Client: What surface does this antibody Fv cover on its target, a SnoaL-like domain-containing protein?
Target sequence: MSAIDVALRFVDRINARDVDGMVALMSERHRFVDSGGEEHVGRERMRQGWEQYFRMVPDYRVEVDESFAAGSIVVLLGTARGTYSRDGTLRPEDAWSTPAAWRAAISGGCVEEWRVYADNEPIRQRMADGPP
Starting heavy and light chains: VH: EVQLQQSGAELVRPGALVKLSCKASGFKQKYLTIHWVKQRPEQGLEWIGRIDSKSGTTIYDPKFQGKASITADTSSNTAYLQLSSLTSEDTAVYYCARLVDFMLLPRLPYWGQGTSVTVSS VL: DIQMTQSPASLSVSVGETVTITCRASENINFFVAWYQQKQGKSPQLLVYAASNLGDGVPSRFSGSGSGTQYSLKINSLQSEDFGNYYCQHQGYNSPWTFGGGTKLEIK

Folding the sequences together gives this model.
Amino acid sequence: MSAIDVALRFVDRINARDVDGMVALMSERHRFVDSGGEEHVGRERMRQGWEQYFRMVPDYRVEVDESFAAGSIVVLLGTARGTYSRDGTLRPEDAWSTPAAWRAAISGGCVEEWRVYADNEPIRQRMADGPP
Amino acid sequence: EVQLQQSGAELVRPGALVKLSCKASGFKQKYLTIHWVKQRPEQGLEWIGRIDSKSGTTIYDPKFQGKASITADTSSNTAYLQLSSLTSEDTAVYYCARLVDFMLLPRLPYWGQGTSVTVSS
Amino acid sequence: DIQMTQSPASLSVSVGETVTITCRASENINFFVAWYQQKQGKSPQLLVYAASNLGDGVPSRFSGSGSGTQYSLKINSLQSEDFGNYYCQHQGYNSPWTFGGGTKLEIK
């Protein structure tokens, strides 16, 4: 099972909104690095975060256009998209899309690190309580 | 061991200027977002503003525009709150807090110990 | 700016009771609210963020709930160490992070 296969399986679990399946692919000390460079560690922190994220963006999708590997490091290029939901309904005006890249560090068949390179400003504008 | 260490208590005269510091240590990130909060004696919490240390971008509550100036020095991992034209209304404890923004869910889990500022004639 | 109206202003209760503190926002804040506990002479401590998520190390007797403009912090089976002040805070993007007026919780 190649490092690319593990990274793409993790993407498949994201696109299924399958938090249990995602946590099963994480190492014990799994590290998530957000687009601002903030590190977040641990399977249970990831479970809590991804569950809330999918409530906010129930149709979140990672679209991979290209993938590259160097040993245990995988880089995925593509697009992140979704619709911000306040109450479970999806309205077209709350849809967002952004070019994105992900760097995955694979160890022992698990995702040890998932690092996101994307601009979150489009979704944060949908989340704003009032005018900027 | 992550920590926000604030500068010591200040006793200052009306009309003066004071600059408070908040030094971050033990965080792995090079850049931090730091919030400042005021608490007058026996009163509630008031949000002053925040700074993103990478961009230098600041946001203030309008009531502190012209009173407060927030800056940061990334080389020393220190944020600063400058208060100008001090009056008795500025007598308070001032806290710094560090933003953590996970999966678009912001929170302030880290707080400094507070700096007491007393404005007296 | 968004105003946070917190109630009650004070509450006197016995150990073991269940307490609910509420915050009403002046407009829809989409669950971006935090709750803090502050002991006298100490810094605020995060209890809840995003309306219902417990902060690290916060006992499970604390819980948050709400949506739209109405939010609550609940303390089940109050303990003696729970007395102090409680604050809600709106945490919106590109807006001031306004605090509620606070609730003083006294042990009867």
């Amino acid at each position: 099972m190649s490092a690319i296969d593990v990274a793409l399986r993790f993407v498949d679990r994201i696109n299924a909104r399958d938090v249990d399946g995602m946590v099963a692919l994480m190492s014990e000390r799994h590290r998530f690095v957000d687009s601002g460079g903030e590190e977040h560690v641990g399977r249970e922190r990831m479970r809590q975060g991804w569950e809330q994220y999918f409530r906010m963006v129930p149709d979140y999708r990672v679209e991979v256009d290209e993938s590259f590997a160097a040993g245990s490091i995988v880089v995925l290029l593509g697009t992140a998209r979704g619709t911000y939901s306040r109450d479970g309904t999806l309205r077209p005006e709350d849809a967002w899309s952004t070019p994105a890249a992900w760097r995955a560090a694979i160890s022992g068949g698990c995702v040890e690190e998932w690092r996101v390179y994307a601009d979150n400003e489009p979704i944060r504008q949908r989340m704003a309580d009032g005018p900027p | 061991e992550v920590q926000l260490q604030q500068s010591g208590a200040e006793l200052v005269r009306p009309g003066a200027l004071v600059k408070l510091s908040c030094k971050a240590s033990g965080f792995k990130q090079k850049y931090l977002t730091i919030h400042w909060v005021k608490q007058r004696p026996e009163q509630g919490l008031e949000w002053i503003g925040r700074i993103d240390s990478k961009s230098g971008t600041t946001i203030y509550d309008p009531k502190f525009q012209g009173k407060a100036s927030i800056t940061a020095d990334t080389s020393s991992n220190t944020a600063y709150l400058q208060l100008s034209s001090l009056t008795s209304e500025d007598t308070a404890v001032y806290y710094c807090a560090r933003l953590v923004d996970f999966m678009l869910l912001p929170r302030l889990p880290y707080w400094g110990q507070g700096t007491s500022v007393t404005v007296s004639s | 700016d968004i105003q946070m109206t917190q109630s009650p202003a004070s509450l006197s209760v016995s150990v073991g009771e269940t307490v609910t503190i509420t915050c009403r926002a002046s407009e829809n804040i989409n669950f971006f609210v935090a709750w803090y506990q502050q002991k006298q002479g100490k810094s605020p401590q995060l209890l809840v963020y995003a309306a219902s998520n417990l902060g690290d190390g916060v006992p499970s007797r604390f819980s948050g709930s709400g949506s739209g403009t109405q939010y609550s912090l609940k303390i089940n089976s109050l303990q003696s160490e729970d007395f102090g002040n409680y604050y809600c805070q709106h945490q919106g993007y590109n807006s001031p992070w306004t605090f509620g007026g606070g609730t003083k919780l006294e042990i009867k």

Consultant: It covers helical stretches around R45 to M56 and N120 to A128, plus strand residues including F32, E38 and H40. Numbering is sequential along each chain, and residues not labelled heavy or light are the target's. All structures and binding effects here are inferred by computation, not observed.

Client: The first step is light F31->W, where the phenylalanine in CDR-L1 only grazes Q52. Is binding diminished?

Consultant: No, it is predicted to be undiminished, about level with the start, which remains the reference. Tryptophan also just grazes Q52, so the larger ring apparently finds little more to grip.

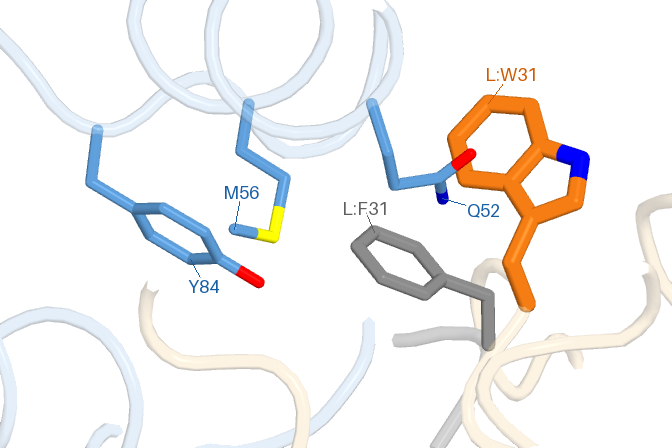
Light F31->W near target Q52, M56 and Y84, with the old side chain gray, the new one orange and target residues blue. Here and below, any dashes link polar atoms that lie close in one sampled model; the discussion ignores those that don't recur across predictions.

Client: Next is heavy M103->L + light G92->P. The CDR-H3 methionine lies against F32, G49, W50 and Y53; the glycine has no steady contact. What happens to binding?

Consultant: It likely goes up, and both replacements enter the reference. Leucine meets the same four residues, and proline makes no steady contact, so contacts don't explain the gain. Leucine may suit this aromatic pocket with less flexibility, or proline may stiffen CDR-L3.

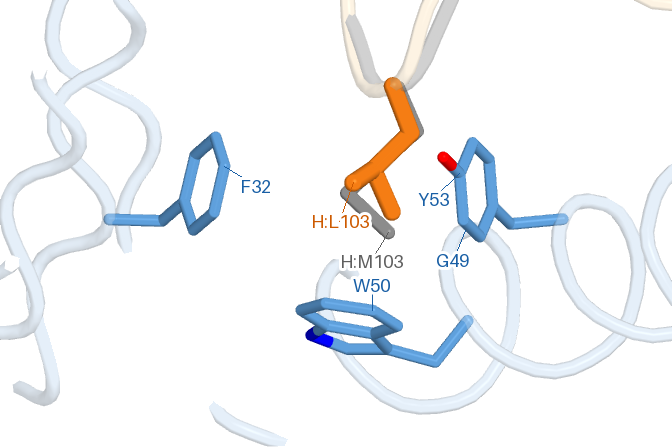
Heavy M103->L with target F32, G49, W50 and Y53.

Client: Light N94, in CDR-L3, rests on A128. Is it correct that light N94->Y outperforms the reference?

Consultant: No, it is predicted to underperform and is dropped. Tyrosine keeps A128, reaches R124 and hydrogen-bonds to E121. Those added contacts leave the decline unexplained.

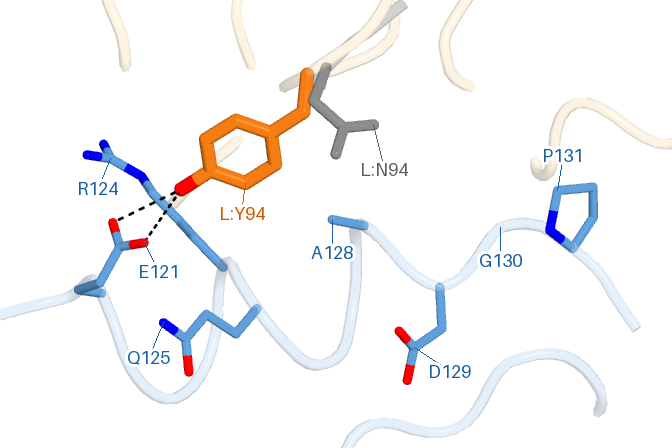
Light N94->Y with target residues including E121, R124 and A128.

Client: Take heavy L103->K + light G55->H. The leucine occupies the aromatic pocket; the glycine has no steady contact. Is this a stronger binder?

Consultant: No, far weaker in the prediction, so the reference stands. Lysine loses G49, heavy D101 loses its salt bridge to R124, and heavy F102 slips off R45. Histidine makes no steady contact. Burying a charge among aromatic rings is the likely cost, though the replacements aren't separated.

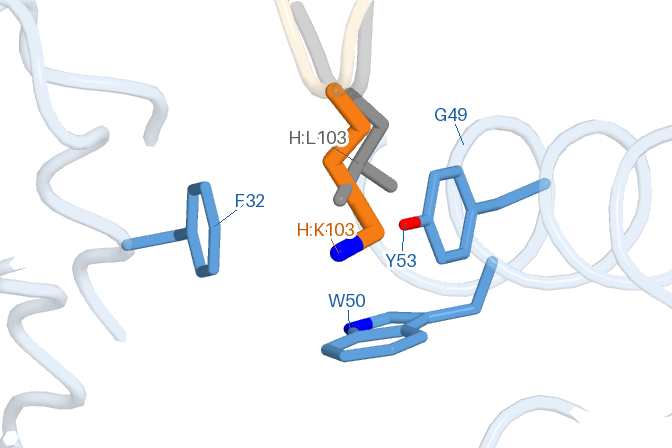
Heavy L103->K with target F32, G49, W50 and Y53.

Client: How should light A50->G + light N94->E be ranked? The alanine's backbone hydrogen-bonds to Q52, and the asparagine touches A128.

Consultant: Level with the reference, as modelled, so neither is kept. Glycine hardly reaches Q52, and glutamate keeps A128 but sits near the like-charged E121. The R124 salt bridge goes, while light N28 and N30 gain hydrogen bonds to the backbone of R86 and S85. Gains and losses may cancel.

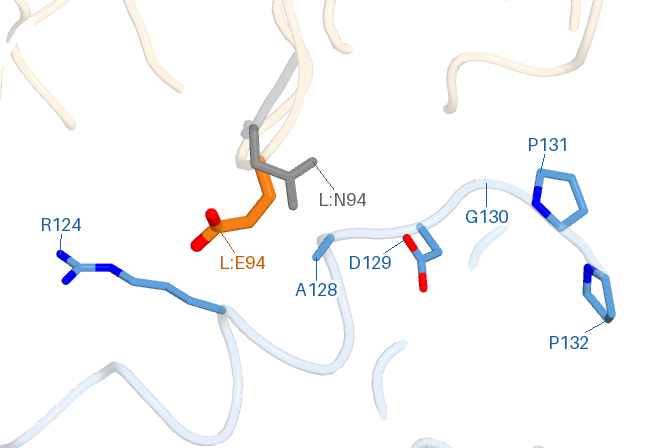
Light N94->E with target residues including R124, A128 and P131.

Client: Heavy L103->G removes the side chain lying against F32, G49, W50 and Y53. Is binding diminished?

Consultant: Yes, greatly, according to the prediction, and the reference keeps leucine. Glycine merely brushes D34, and heavy F102 again loses R45. This single replacement suggests the pocket needs filling, though glycine may also loosen the loop.

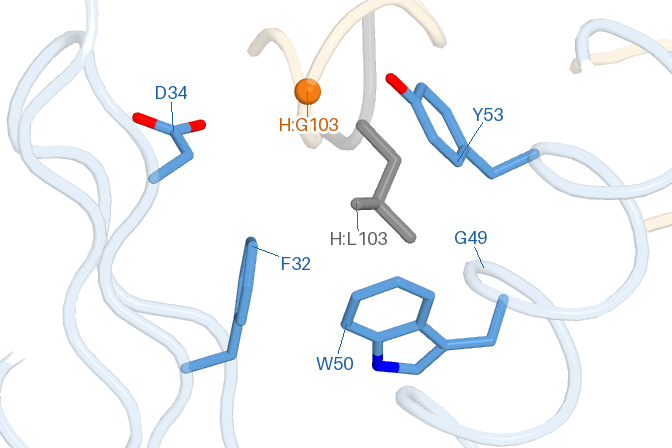
Heavy L103->G with target F32, D34, G49, W50 and Y53.

Client: What happens with heavy F102->L + light S52->Y? The phenylalanine contacts F32, H40, R45, M46 and G49; the serine scarcely meets Q52.

Consultant: Binding likely stays put, as does the reference. Leucine retains all five partners and tyrosine settles against Q52, while heavy L104 loses R124. Heavy position 102 may need hydrophobic bulk more than a ring, unless the tyrosine masks a loss.

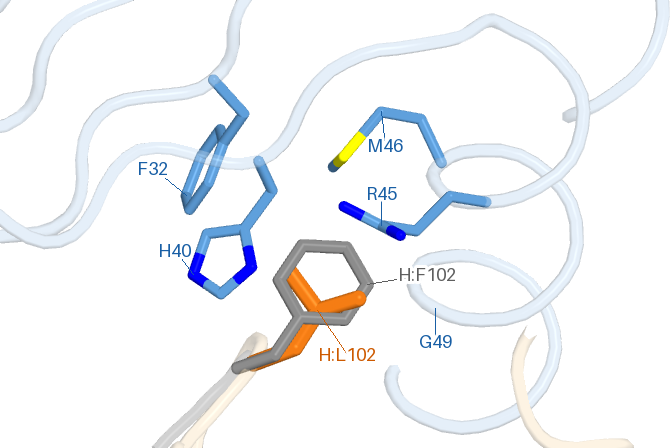
Heavy F102->L with target F32, H40, R45, M46 and G49.

Client: Consider heavy L103->T + heavy L104->Y. The first leucine fills the aromatic pocket; the second contacts N120, I123, R124 and M127. Does this outperform the reference?

Consultant: No, it is predicted to underperform badly and is discarded. The variant cannot be placed on the target with confidence, so no new contacts can be described. Small, polar threonine plausibly suits the pocket poorly, but this step cannot assign blame.

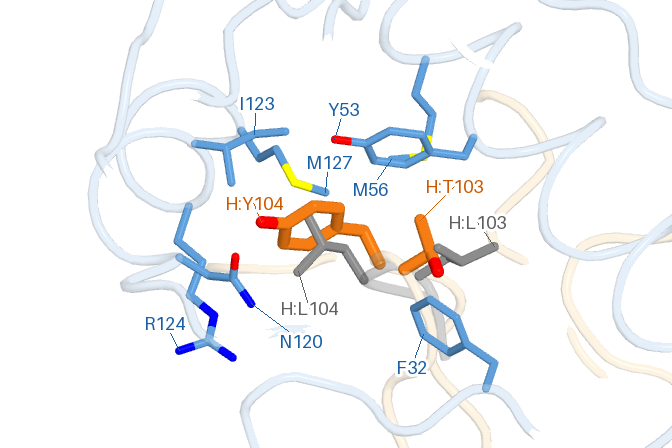
Heavy L103->T + heavy L104->Y with target residues including F32, Y53, I123 and M127.

Client: Heavy D101 forms a salt bridge with R124 and a backbone hydrogen bond to H40. Is heavy D101->E a stronger binder?

Consultant: Yes, it is predicted to be stronger and becomes the reference. Glutamate makes the same two interactions. Its extra methylene may let it reach R124 with less strain, though the contacts alone don't show that.

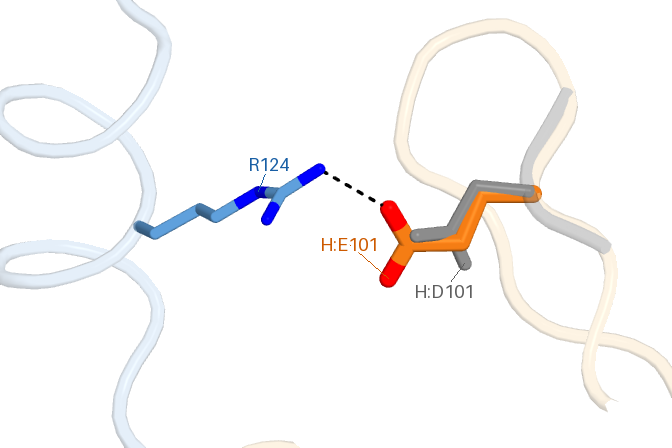
Heavy D101->E with target R124.

Client: Where does light N30->G + light N53->L rank? The first asparagine leans on R86; the second, in CDR-L2, skims Q48 and Q52.

Consultant: Level with the reference in predicted binding, so neither is carried forward. Glycine gives up R86 while leucine rests against Q48. The changes may offset each other, or both may matter little.

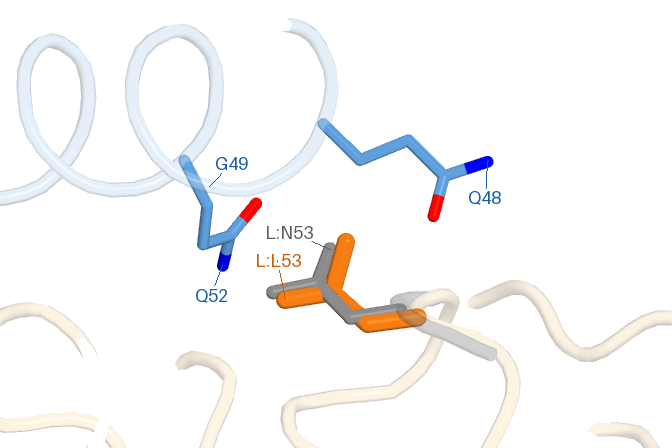
Light N53->L with target Q48, G49 and Q52.

Client: Now heavy L103->I + light F32->L. The leucine sits against F32, G49, W50 and Y53, and the light-chain phenylalanine against M56 and M127. Is binding diminished?

Consultant: Yes, the predicted drop is large, and both are dropped. Isoleucine loses G49, while light L32 leaves both methionines and only brushes Y84. Branching next to the backbone may fit the pocket badly, but losing the light-chain ring could matter as much.

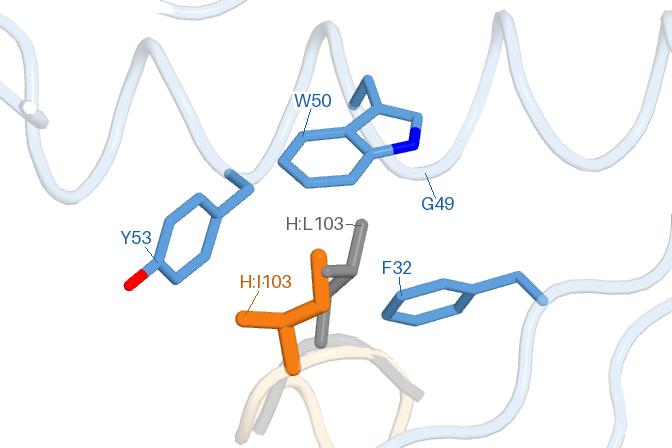
Heavy L103->I with target F32, G49, W50 and Y53.

Client: What happens with heavy L104->Y alone? That leucine now contacts N120, I123 and M127.

Consultant: Binding likely holds steady, so leucine stays. Tyrosine keeps those partners, adds Y53 and R124, and hydrogen-bonds to N120, without evident benefit. This tolerance points to threonine at heavy 103 as the main trouble in the earlier pair, although the reference has since changed.

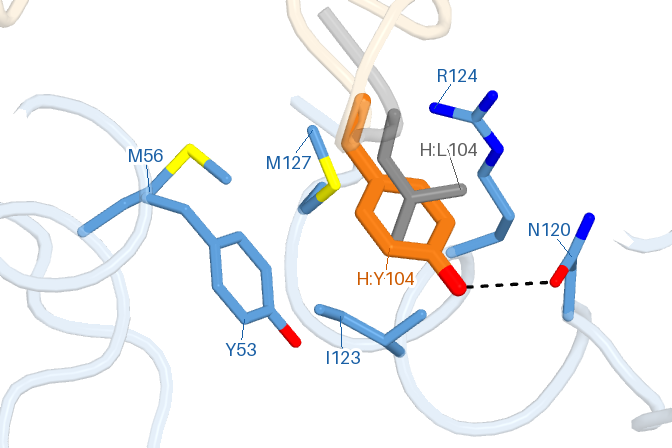
Heavy L104->Y with target Y53, M56, N120, I123, R124 and M127.

Client: Does heavy E101->D + heavy F102->Y outperform the reference? The glutamate engages R124 and H40; the phenylalanine contacts F32, H40, R45, M46 and G49.

Consultant: No, it falls far short in the prediction, and the reference holds. Aspartate keeps the salt bridge but loses the H40 hydrogen bond. Tyrosine trades packing against R45 for a hydrogen bond to its backbone. Undoing the favorable glutamate probably explains part of the drop, and fitting a hydroxyl into this site may cost more.

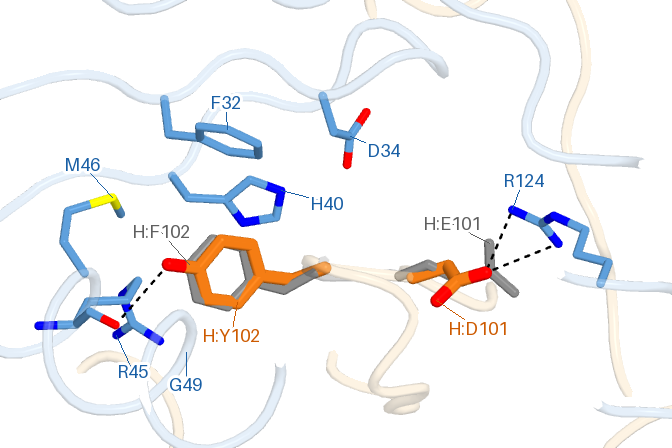
Heavy E101->D + heavy F102->Y with target residues including F32, H40, R45 and R124.

Client: Is heavy L105->F + light N53->I a stronger binder? The leucine touches Q52 and M56, and the asparagine skims Q48 and Q52.

Consultant: Yes, stronger as modelled, and both join the reference. Phenylalanine adds Y53 to the old contacts, and isoleucine lies against Q48 and Q52. Light F31 also gains R55, light Y93 gains M127, and the light A50 backbone hydrogen-bonds to Q52. Fuller coverage of the helix around Q52 probably helps, though neither replacement can take sole credit.

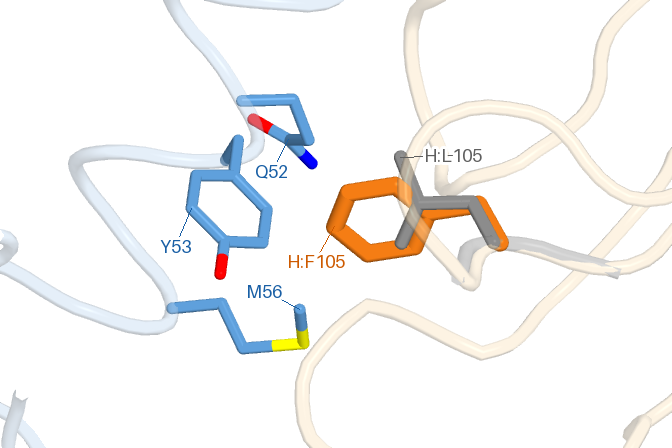
Heavy L105->F with target Q52, Y53 and M56.

Client: Which design is best overall?

Consultant: This last one, predicted to bind far better than the start, with a confidently modelled interface. It carries heavy D101->E + heavy M103->L + heavy L105->F + light N53->I + light G92->P.
Final sequences: VH: EVQLQQSGAELVRPGALVKLSCKASGFKQKYLTIHWVKQRPEQGLEWIGRIDSKSGTTIYDPKFQGKASITADTSSNTAYLQLSSLTSEDTAVYYCARLVEFLLFPRLPYWGQGTSVTVSS VL: DIQMTQSPASLSVSVGETVTITCRASENINFFVAWYQQKQGKSPQLLVYAASILGDGVPSRFSGSGSGTQYSLKINSLQSEDFGNYYCQHQPYNSPWTFGGGTKLEIK

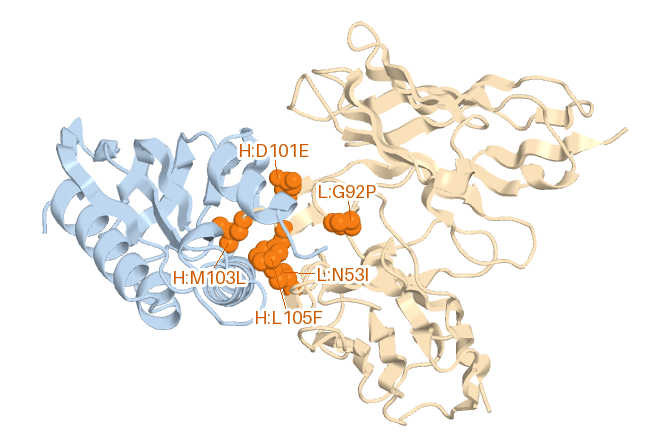
The final complex, with the target pale blue, the binder pale orange and side chains that differ from the start as orange spheres.

Client: What does this target want from a binder?

Consultant: The predictions favor a hydrophobic CDR-H3 run at heavy 102 to 105, preceded by glutamate at heavy 101 to pair with R124. Heavy 103 looks most demanding, with leucine favored against F32, G49, W50 and Y53. Heavy 102 takes phenylalanine or apparently leucine, and heavy 104 takes leucine or tyrosine. Phenylalanine at heavy 105 and isoleucine at light 53 are favored together around Q52. Light F32 covers M56 and M127, while heavy K28, heavy R98 and light D56 form salt bridges with E39, E38 and R45.

The predictions argue against glycine at heavy 103 and tyrosine at light 94. Lysine, threonine or isoleucine at heavy 103, tyrosine at heavy 102 and leucine at light 32 are also suspect, though each appears only in a pair. Extra contacts alone do not reliably improve predicted binding.